Side-chain replacements in a minibinder against a phage minor tail protein

The site on this minor tail protein, from unclassified Caudoviricetes, posed a problem of mixed chemistry. Its strands and loops set aromatic and aliphatic side chains among charges of both signs, so a binder had to cover nonpolar surface while accommodating polar groups that would otherwise be solvated. All structures and binding outcomes described here were computed, and none was measured.

The target, possibly a single domain of the protein, had the sequence: MFELVLCFPFGKGGRSDSVERISAGHVPQMGSTLNIDGGRRNGSWKVEHIGQTVTDGVLKNEIYVYLEESD

The 89-residue minibinder began as: SRVFVLAKGGARARVEAEGVRLRVRARLGGLERSVLVTSADEIRSYYYHATRSAVDPSRVAEPAVHEAVAEYLFDKLREELEEELRRLQ

In silico complex, binder last:
């Protein structure tokens, strides 16, 4: 089980939190599409970059997923 | 804490930065918009979108990182302010 830290660009309106945390059974592939159904982030998002962190010799299950709007 | 000003076109912003907290307050034509960044994760997110590079977690409070994020946010707020001014015509 991974914790994905979804990293969004600045949203219209200026008040969006740029980060959302979700649980996932796998890490999305770089270059793939993540479709979000519902909420203010409803839509299609391209996975532009994936970041992983090693802390004190341990690979963390926190995965940073950097998103851009698709289309 | 650090305070600095950004200016582009007719818009200006005052930026207040301390640690992972960053406030950008932009003004244009009597209108104002602001955004408050409050976490390392938000800094990392905006830094990536500003530069297309991921920042090392140990560097999220560096002045250069604050400046890159503030410039990105200022550009976004300025776009919103410009659009709002056009709607008022």
């Amino acid at each position: 089980m991974f914790e994905l830290v979804l990293c969004f660009p600045f949203g219209k309106g200026g008040r969006s939190d740029s980060v959302e945390r979700i649980s996932a059974g796998h890490v999305p592939q770089m270059g793939s599409t993540l479709n979000i159904d519902g909420g203010r982030r409803n839509g299609s998002w391209k996975v532009e970059h994936i970041g992983q962190t090693v802390t004190d010799g341990v690979l963390k299950n926190e995965i940073y997923v950097y998103l851009e709007e698709s289309d | 804490s650090r305070v600095f000003v950004l200016a582009k076109g007719g818009a200006r912003a005052r930026v207040e930065a301390e640690g992972v907290r960053l406030r950008v307050r932009a003004r244009l034509g009597g209108l104002e918009r602001s955004v408050l960044v409050t976490s390392a994760d938000e800094i990392r997110s905006y830094y990536y979108h500003a530069t297309r590079s991921a920042v090392d977690p140990s560097r999220v409070a560096e002045p250069a990182v604050h400046e890159a994020v503030a410039e990105y946010l200022f550009d976004k707020l300025r776009e919103e302010l410009e659009e709002e001014l056009r709607r008022l015509q």

The first step, Val35 to Ala in the binder's fourth strand, left the score essentially unchanged. Both side chains rested against target Phe10, suggesting that valine's extra methyl groups added little, although binder Arg52 lost its packing against target Glu68. The starting sequence remained the working design.

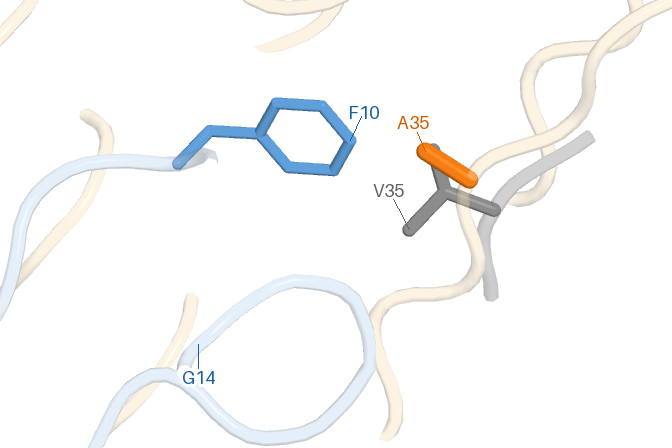
Val35 to Ala near target Phe10 and Gly14, with the old side chain gray, the new one orange and target residues blue. In every panel, a dashed line is a polar contact in that particular model; the text follows the consensus of the predictions, so the two can differ.

Asp41 to Ala, in the binder's first helix, had a positive predicted effect. Aspartate had formed a salt bridge with target Arg21 and a hydrogen bond with target Tyr64. Alanine gave up both but stayed against target Val19 and Tyr64. Binder Arg44 also lost its hydrogen bond to Tyr64, while binder Ala54 gained contact with target Tyr66. The polar bonds may not have repaid the cost of desolvating a carboxylate on this nonpolar patch. Ala41 entered the working design.

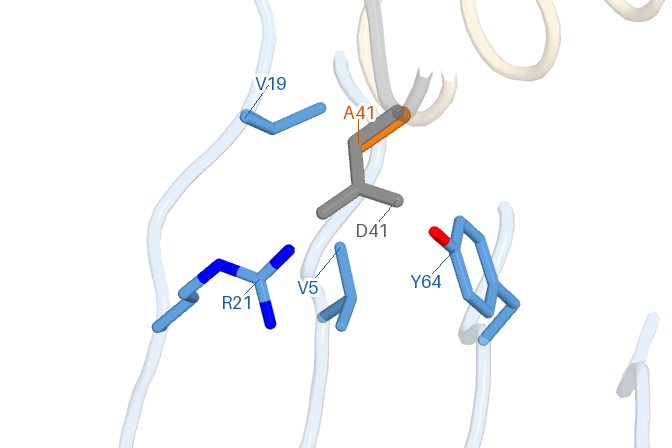
Asp41 to Ala, with target Val5, Val19, Arg21 and Tyr64.

Glu67 to Asp, in the binder's second helix, scored about level with the working design. Neither acid made a lasting contact with the target, and the replacement was not kept.

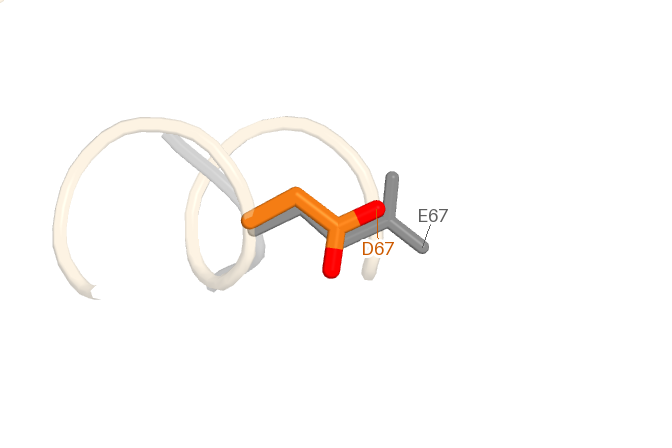
Glu67 to Asp, with no target residue near enough to be drawn.

With Arg44 to Trp in the binder's first helix, the modelled interface deteriorated sharply. Both residues lay against target Tyr64, and polar contacts appeared elsewhere, but binder Ala41, His49 and Ala54 lost their packing against target Tyr64, Cys7 and Tyr66, respectively. The rigid indole may have shifted the helix on the target's strands. Arg44 was retained.

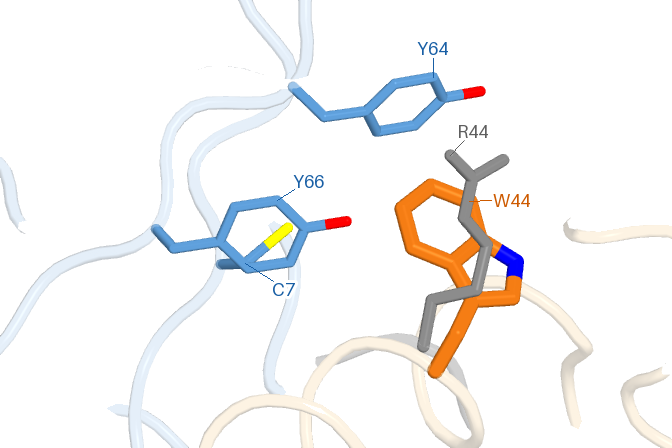
Arg44 to Trp beside target Cys7, Tyr64 and Tyr66.

The next step, binder Ala41 to Asn, was far inferior by the score. Asparagine still touched target Val19 and Tyr64, and both it and binder Arg44 hydrogen-bonded to Tyr64, while binder Ala54 lost target Tyr66. This resembled the earlier aspartate arrangement and suggested that even a neutral polar group suited the patch poorly. Alanine stayed.

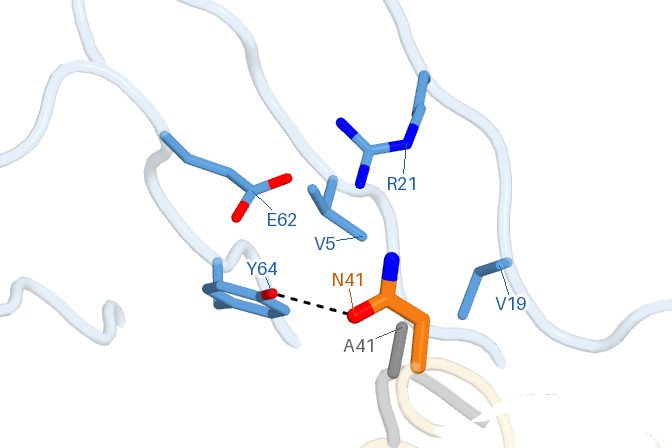
Ala41 to Asn among target Val5, Val19, Arg21, Glu62 and Tyr64.

His49 to Val, in the binder's first helix, had a strongly negative predicted effect. Histidine had fitted against target Cys7, Phe8, Pro9 and Glu68 and hydrogen-bonded to the backbone of target Leu67. With valine, the binder could not be placed reliably, so its contacts were unknown. A short, branched side chain presumably lacked the necessary reach and polarity, and it was discarded.

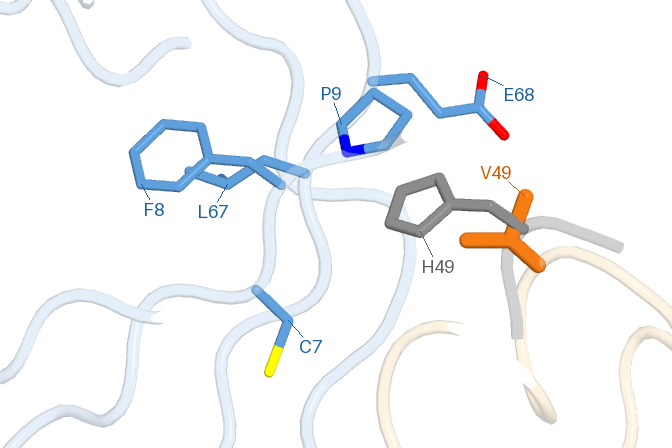
His49 to Val, with target Cys7, Phe8, Pro9, Leu67 and Glu68.

Tyr46 to Phe, in the same helix, made no appreciable difference to the score. Either ring lay against target Phe10 and Ser18, implying that the hydroxyl contributed little. The working design kept tyrosine.

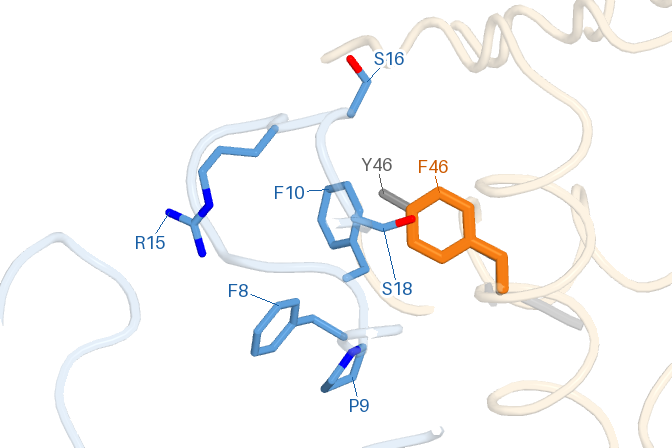
Tyr46 to Phe near target Phe10, Arg15, Ser16 and Ser18.

Binder His49 to Tyr scored above the working design. Tyrosine preserved the contacts with target Cys7, Phe8 and Pro9 and the bond to the Leu67 backbone. It added a hydrogen bond to the Cys7 backbone and packed against Leu67 in place of Glu68. Elsewhere, binder Ser45 lost its bond to the target Phe8 backbone, and binder Tyr48 and Arg52 lost packing against target Glu48 and Glu68, respectively. A longer aromatic side chain bridging two stretches of backbone apparently outweighed these losses. Tyr49 was carried forward.

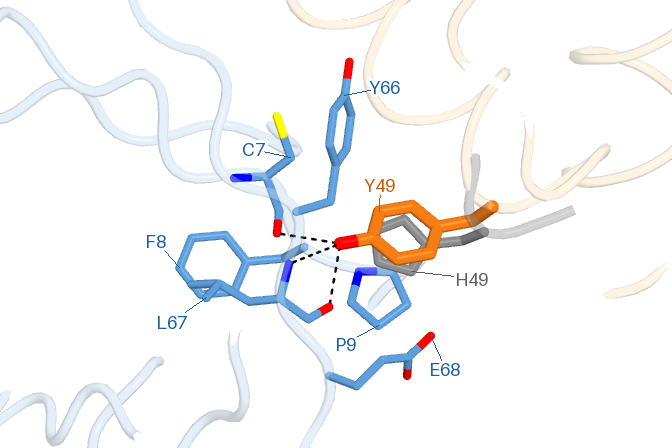
His49 to Tyr among target Cys7, Phe8, Pro9, Tyr66, Leu67 and Glu68.

The predicted effect of Ala54 to Pro, in a binder loop, was neutral. Both residues only grazed the target's His49 and Tyr66, so stiffening the loop here seemed to offer little, and alanine remained.

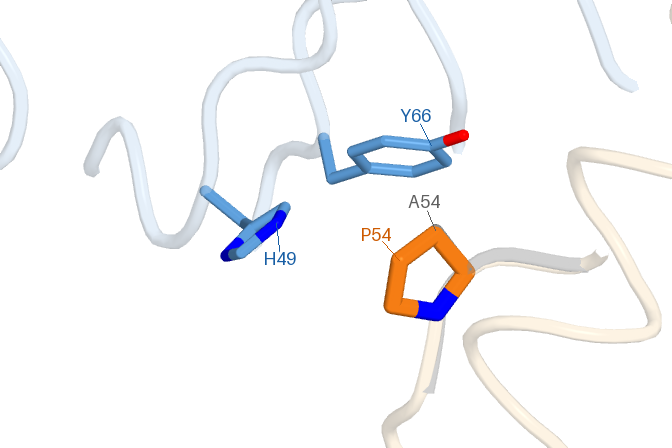
Ala54 to Pro beside the target's His49 and Tyr66.

Binder Tyr46 to Phe was then repeated with Tyr49 present, and again scored about the same. This time it removed a hydrogen bond to the target Arg15 backbone, while the ring stayed against target Phe10 and Ser18. Arg15 gained a salt bridge with binder Glu80 but also a like-charged neighbour in binder Arg33. The hydroxyl still appeared dispensable, though the replacement was not adopted.

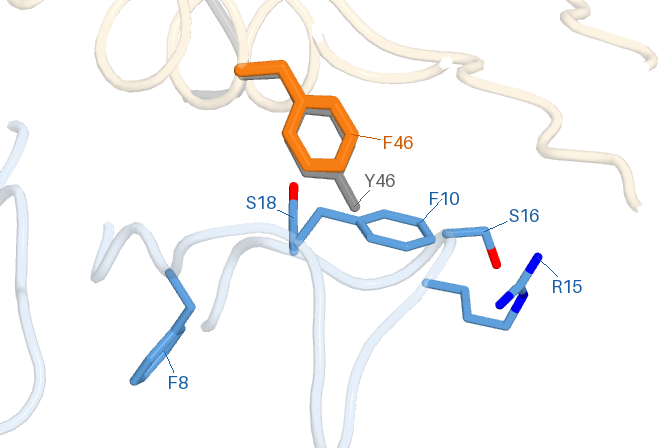
Tyr46 to Phe, with target Phe8, Phe10, Arg15, Ser16 and Ser18.

Arg33 to His, in the binder's fourth strand, was neither superior nor inferior by the score. Arginine had merely brushed target Gly13, and histidine found no consistent partner, as might be expected at the interface's edge. Arg33 stayed.

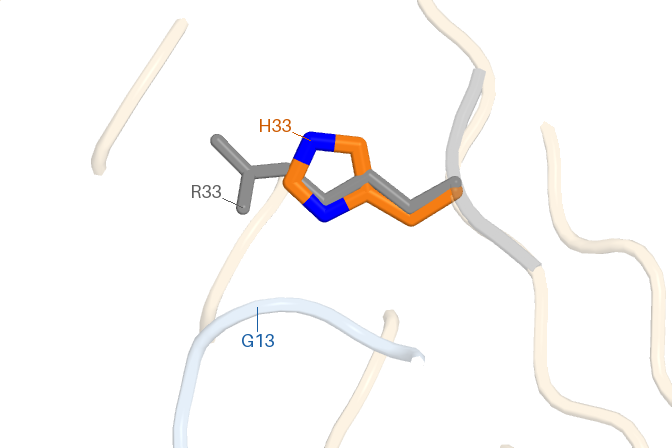
Arg33 to His near target Gly13.

Leu73 to Trp, in the binder's second helix, scored far below the working design. Tryptophan, like leucine, touched target Phe10, but binder Val35 and Leu77 lost contact with that ring, and binder Tyr49 no longer packed against target Leu67. The bulkier residue probably crowded the pocket around Phe10. Leucine was retained.

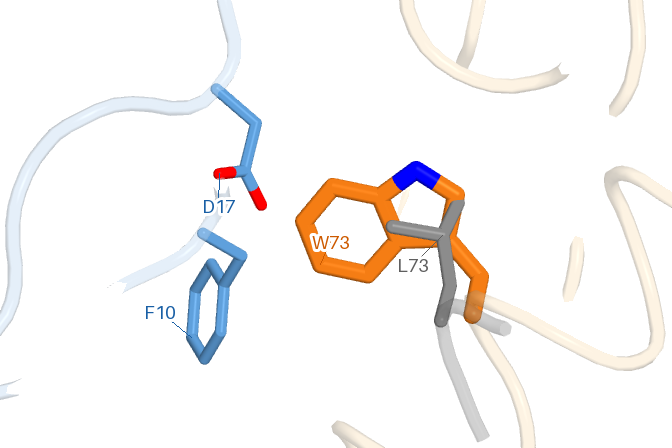
Leu73 to Trp beside target Phe10 and Asp17.

For binder Ala41 to Val, the predicted effect was negative. Valine covered the same target residues, Val19 and Tyr64, while binder Arg44 regained its hydrogen bond to Tyr64 and binder Tyr49 reached target Tyr66. These contacts did not explain the decline. Taken with aspartate and asparagine, the result suggested that size mattered here as well as polarity, and alanine was kept.

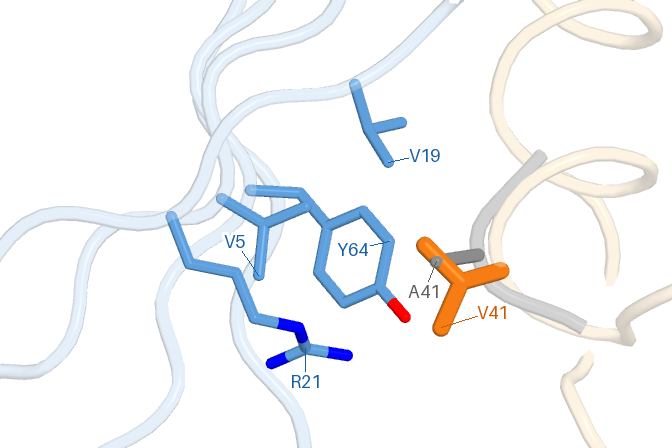
Ala41 to Val, with target Val5, Val19, Arg21 and Tyr64.

With Glu42 to Thr in the binder's first helix, the modelled interface improved. Threonine maintained the hydrogen bond to the target Ser18 backbone and added one to target Asp17, whose negative charge had lain near the glutamate in the starting design. A neutral hydroxyl was plausibly a better neighbour for that acid. Binder Leu77 lost contact with target Phe10, and binder Arg33 and Glu80 approached target Arg15, as they had once before without benefit. Thr42 joined the working design.

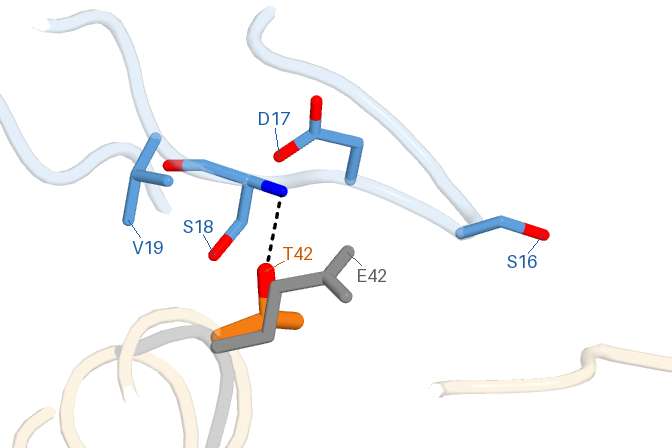
Glu42 to Thr alongside target Ser16, Asp17, Ser18 and Val19.

Binder Arg44 to Pro proved inferior by the score. Contact with target Tyr64 persisted and binder Thr42 gained packing against target Asp17, so no lost interaction accounted for the result. Proline lacks a backbone amide hydrogen and may have strained the helix; like tryptophan, it also lacks arginine's flexibility. It was not carried forward.

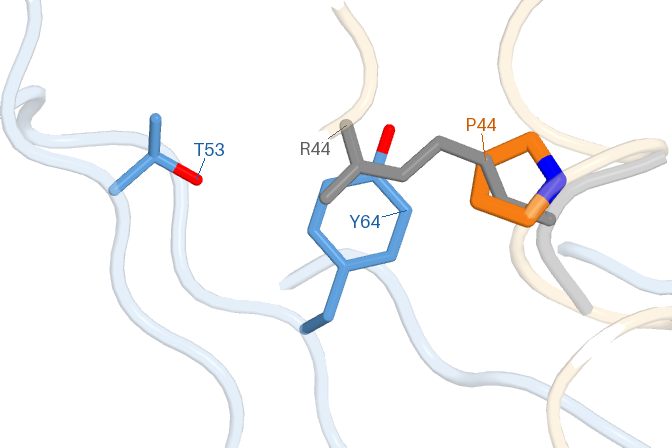
Arg44 to Pro near target Thr53 and Tyr64.

Arg52 to Lys, in a binder loop, left the score much as it was. Both residues formed a salt bridge with target Glu68, suggesting that either positive group sufficed. Arginine remained.

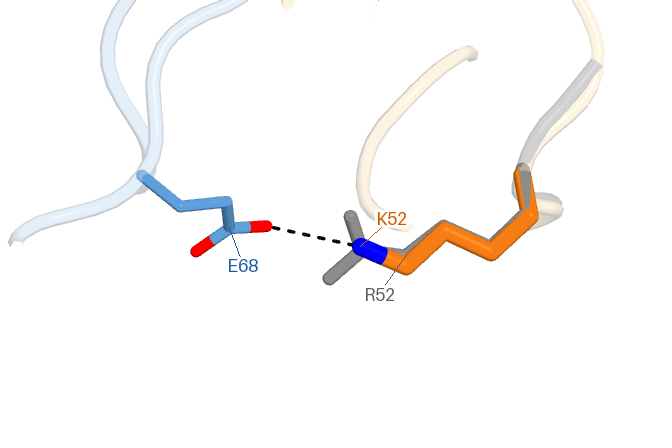
Arg52 to Lys beside target Glu68.

Binder Tyr46 to Ile caused the modelled interface to deteriorate greatly. Tyrosine had lain against target Phe10 and Ser18 and bonded to the backbone of target Gly14 and Arg15, whereas isoleucine held no persistent contact. Binder Leu36, Thr42 and Tyr72 also lost hydrogen bonds with target Ser16, Ser18 and Phe10, respectively. Since phenylalanine had been tolerated, the aromatic ring probably supported this target loop. Tyr46 was retained.

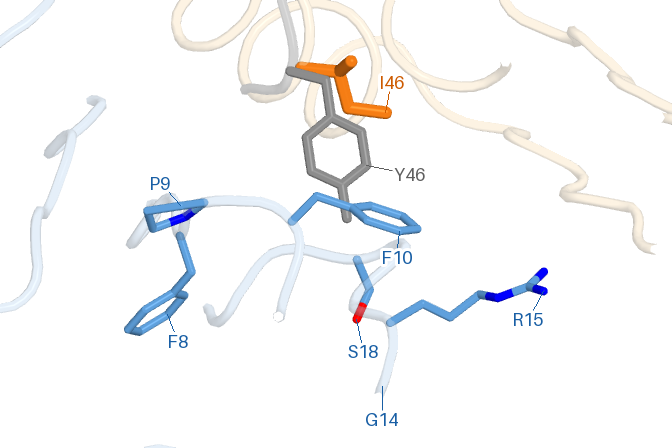
Tyr46 to Ile among target Phe8, Pro9, Phe10, Gly14, Arg15 and Ser18.

The best design combined Asp41 to Ala, Glu42 to Thr and His49 to Tyr. It scored far above the starting design, and its interface was predicted with confidence.

Its sequence was: SRVFVLAKGGARARVEAEGVRLRVRARLGGLERSVLVTSAATIRSYYYYATRSAVDPSRVAEPAVHEAVAEYLFDKLREELEEELRRLQ

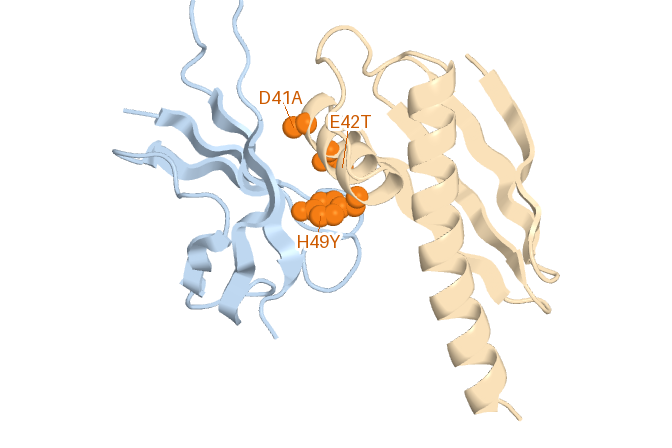
The whole final complex, with the target pale blue, the binder pale orange and side chains that differ from the start as orange spheres.

Overall, the predictions favored a binder whose first helix carried most of the interface. The preferred residues were a small nonpolar alanine at 41 against target Val19 and Tyr64, a neutral hydrogen-bonding threonine at 42 beside target Asp17 and Ser18, an aromatic ring at 46 against target Phe10 and Ser18, and a tyrosine at 49 reaching the backbone of target Cys7 and Leu67. In support, binder Val35, Tyr72, Leu73 and Lys76 surrounded target Phe10, binder Arg44 lay against target Tyr64, and either arginine or lysine at 52 paired with target Glu68. Binder Ser45 and Tyr48 also made contacts but were never varied.

The predictions disfavored larger or polar residues at binder position 41, tryptophan at 44 or 73, proline at 44, and branched aliphatic residues in place of the rings at 46 and 49. Additional hydrogen bonds did not by themselves raise predicted binding, and seemed to help only where the side chain also fitted its surroundings.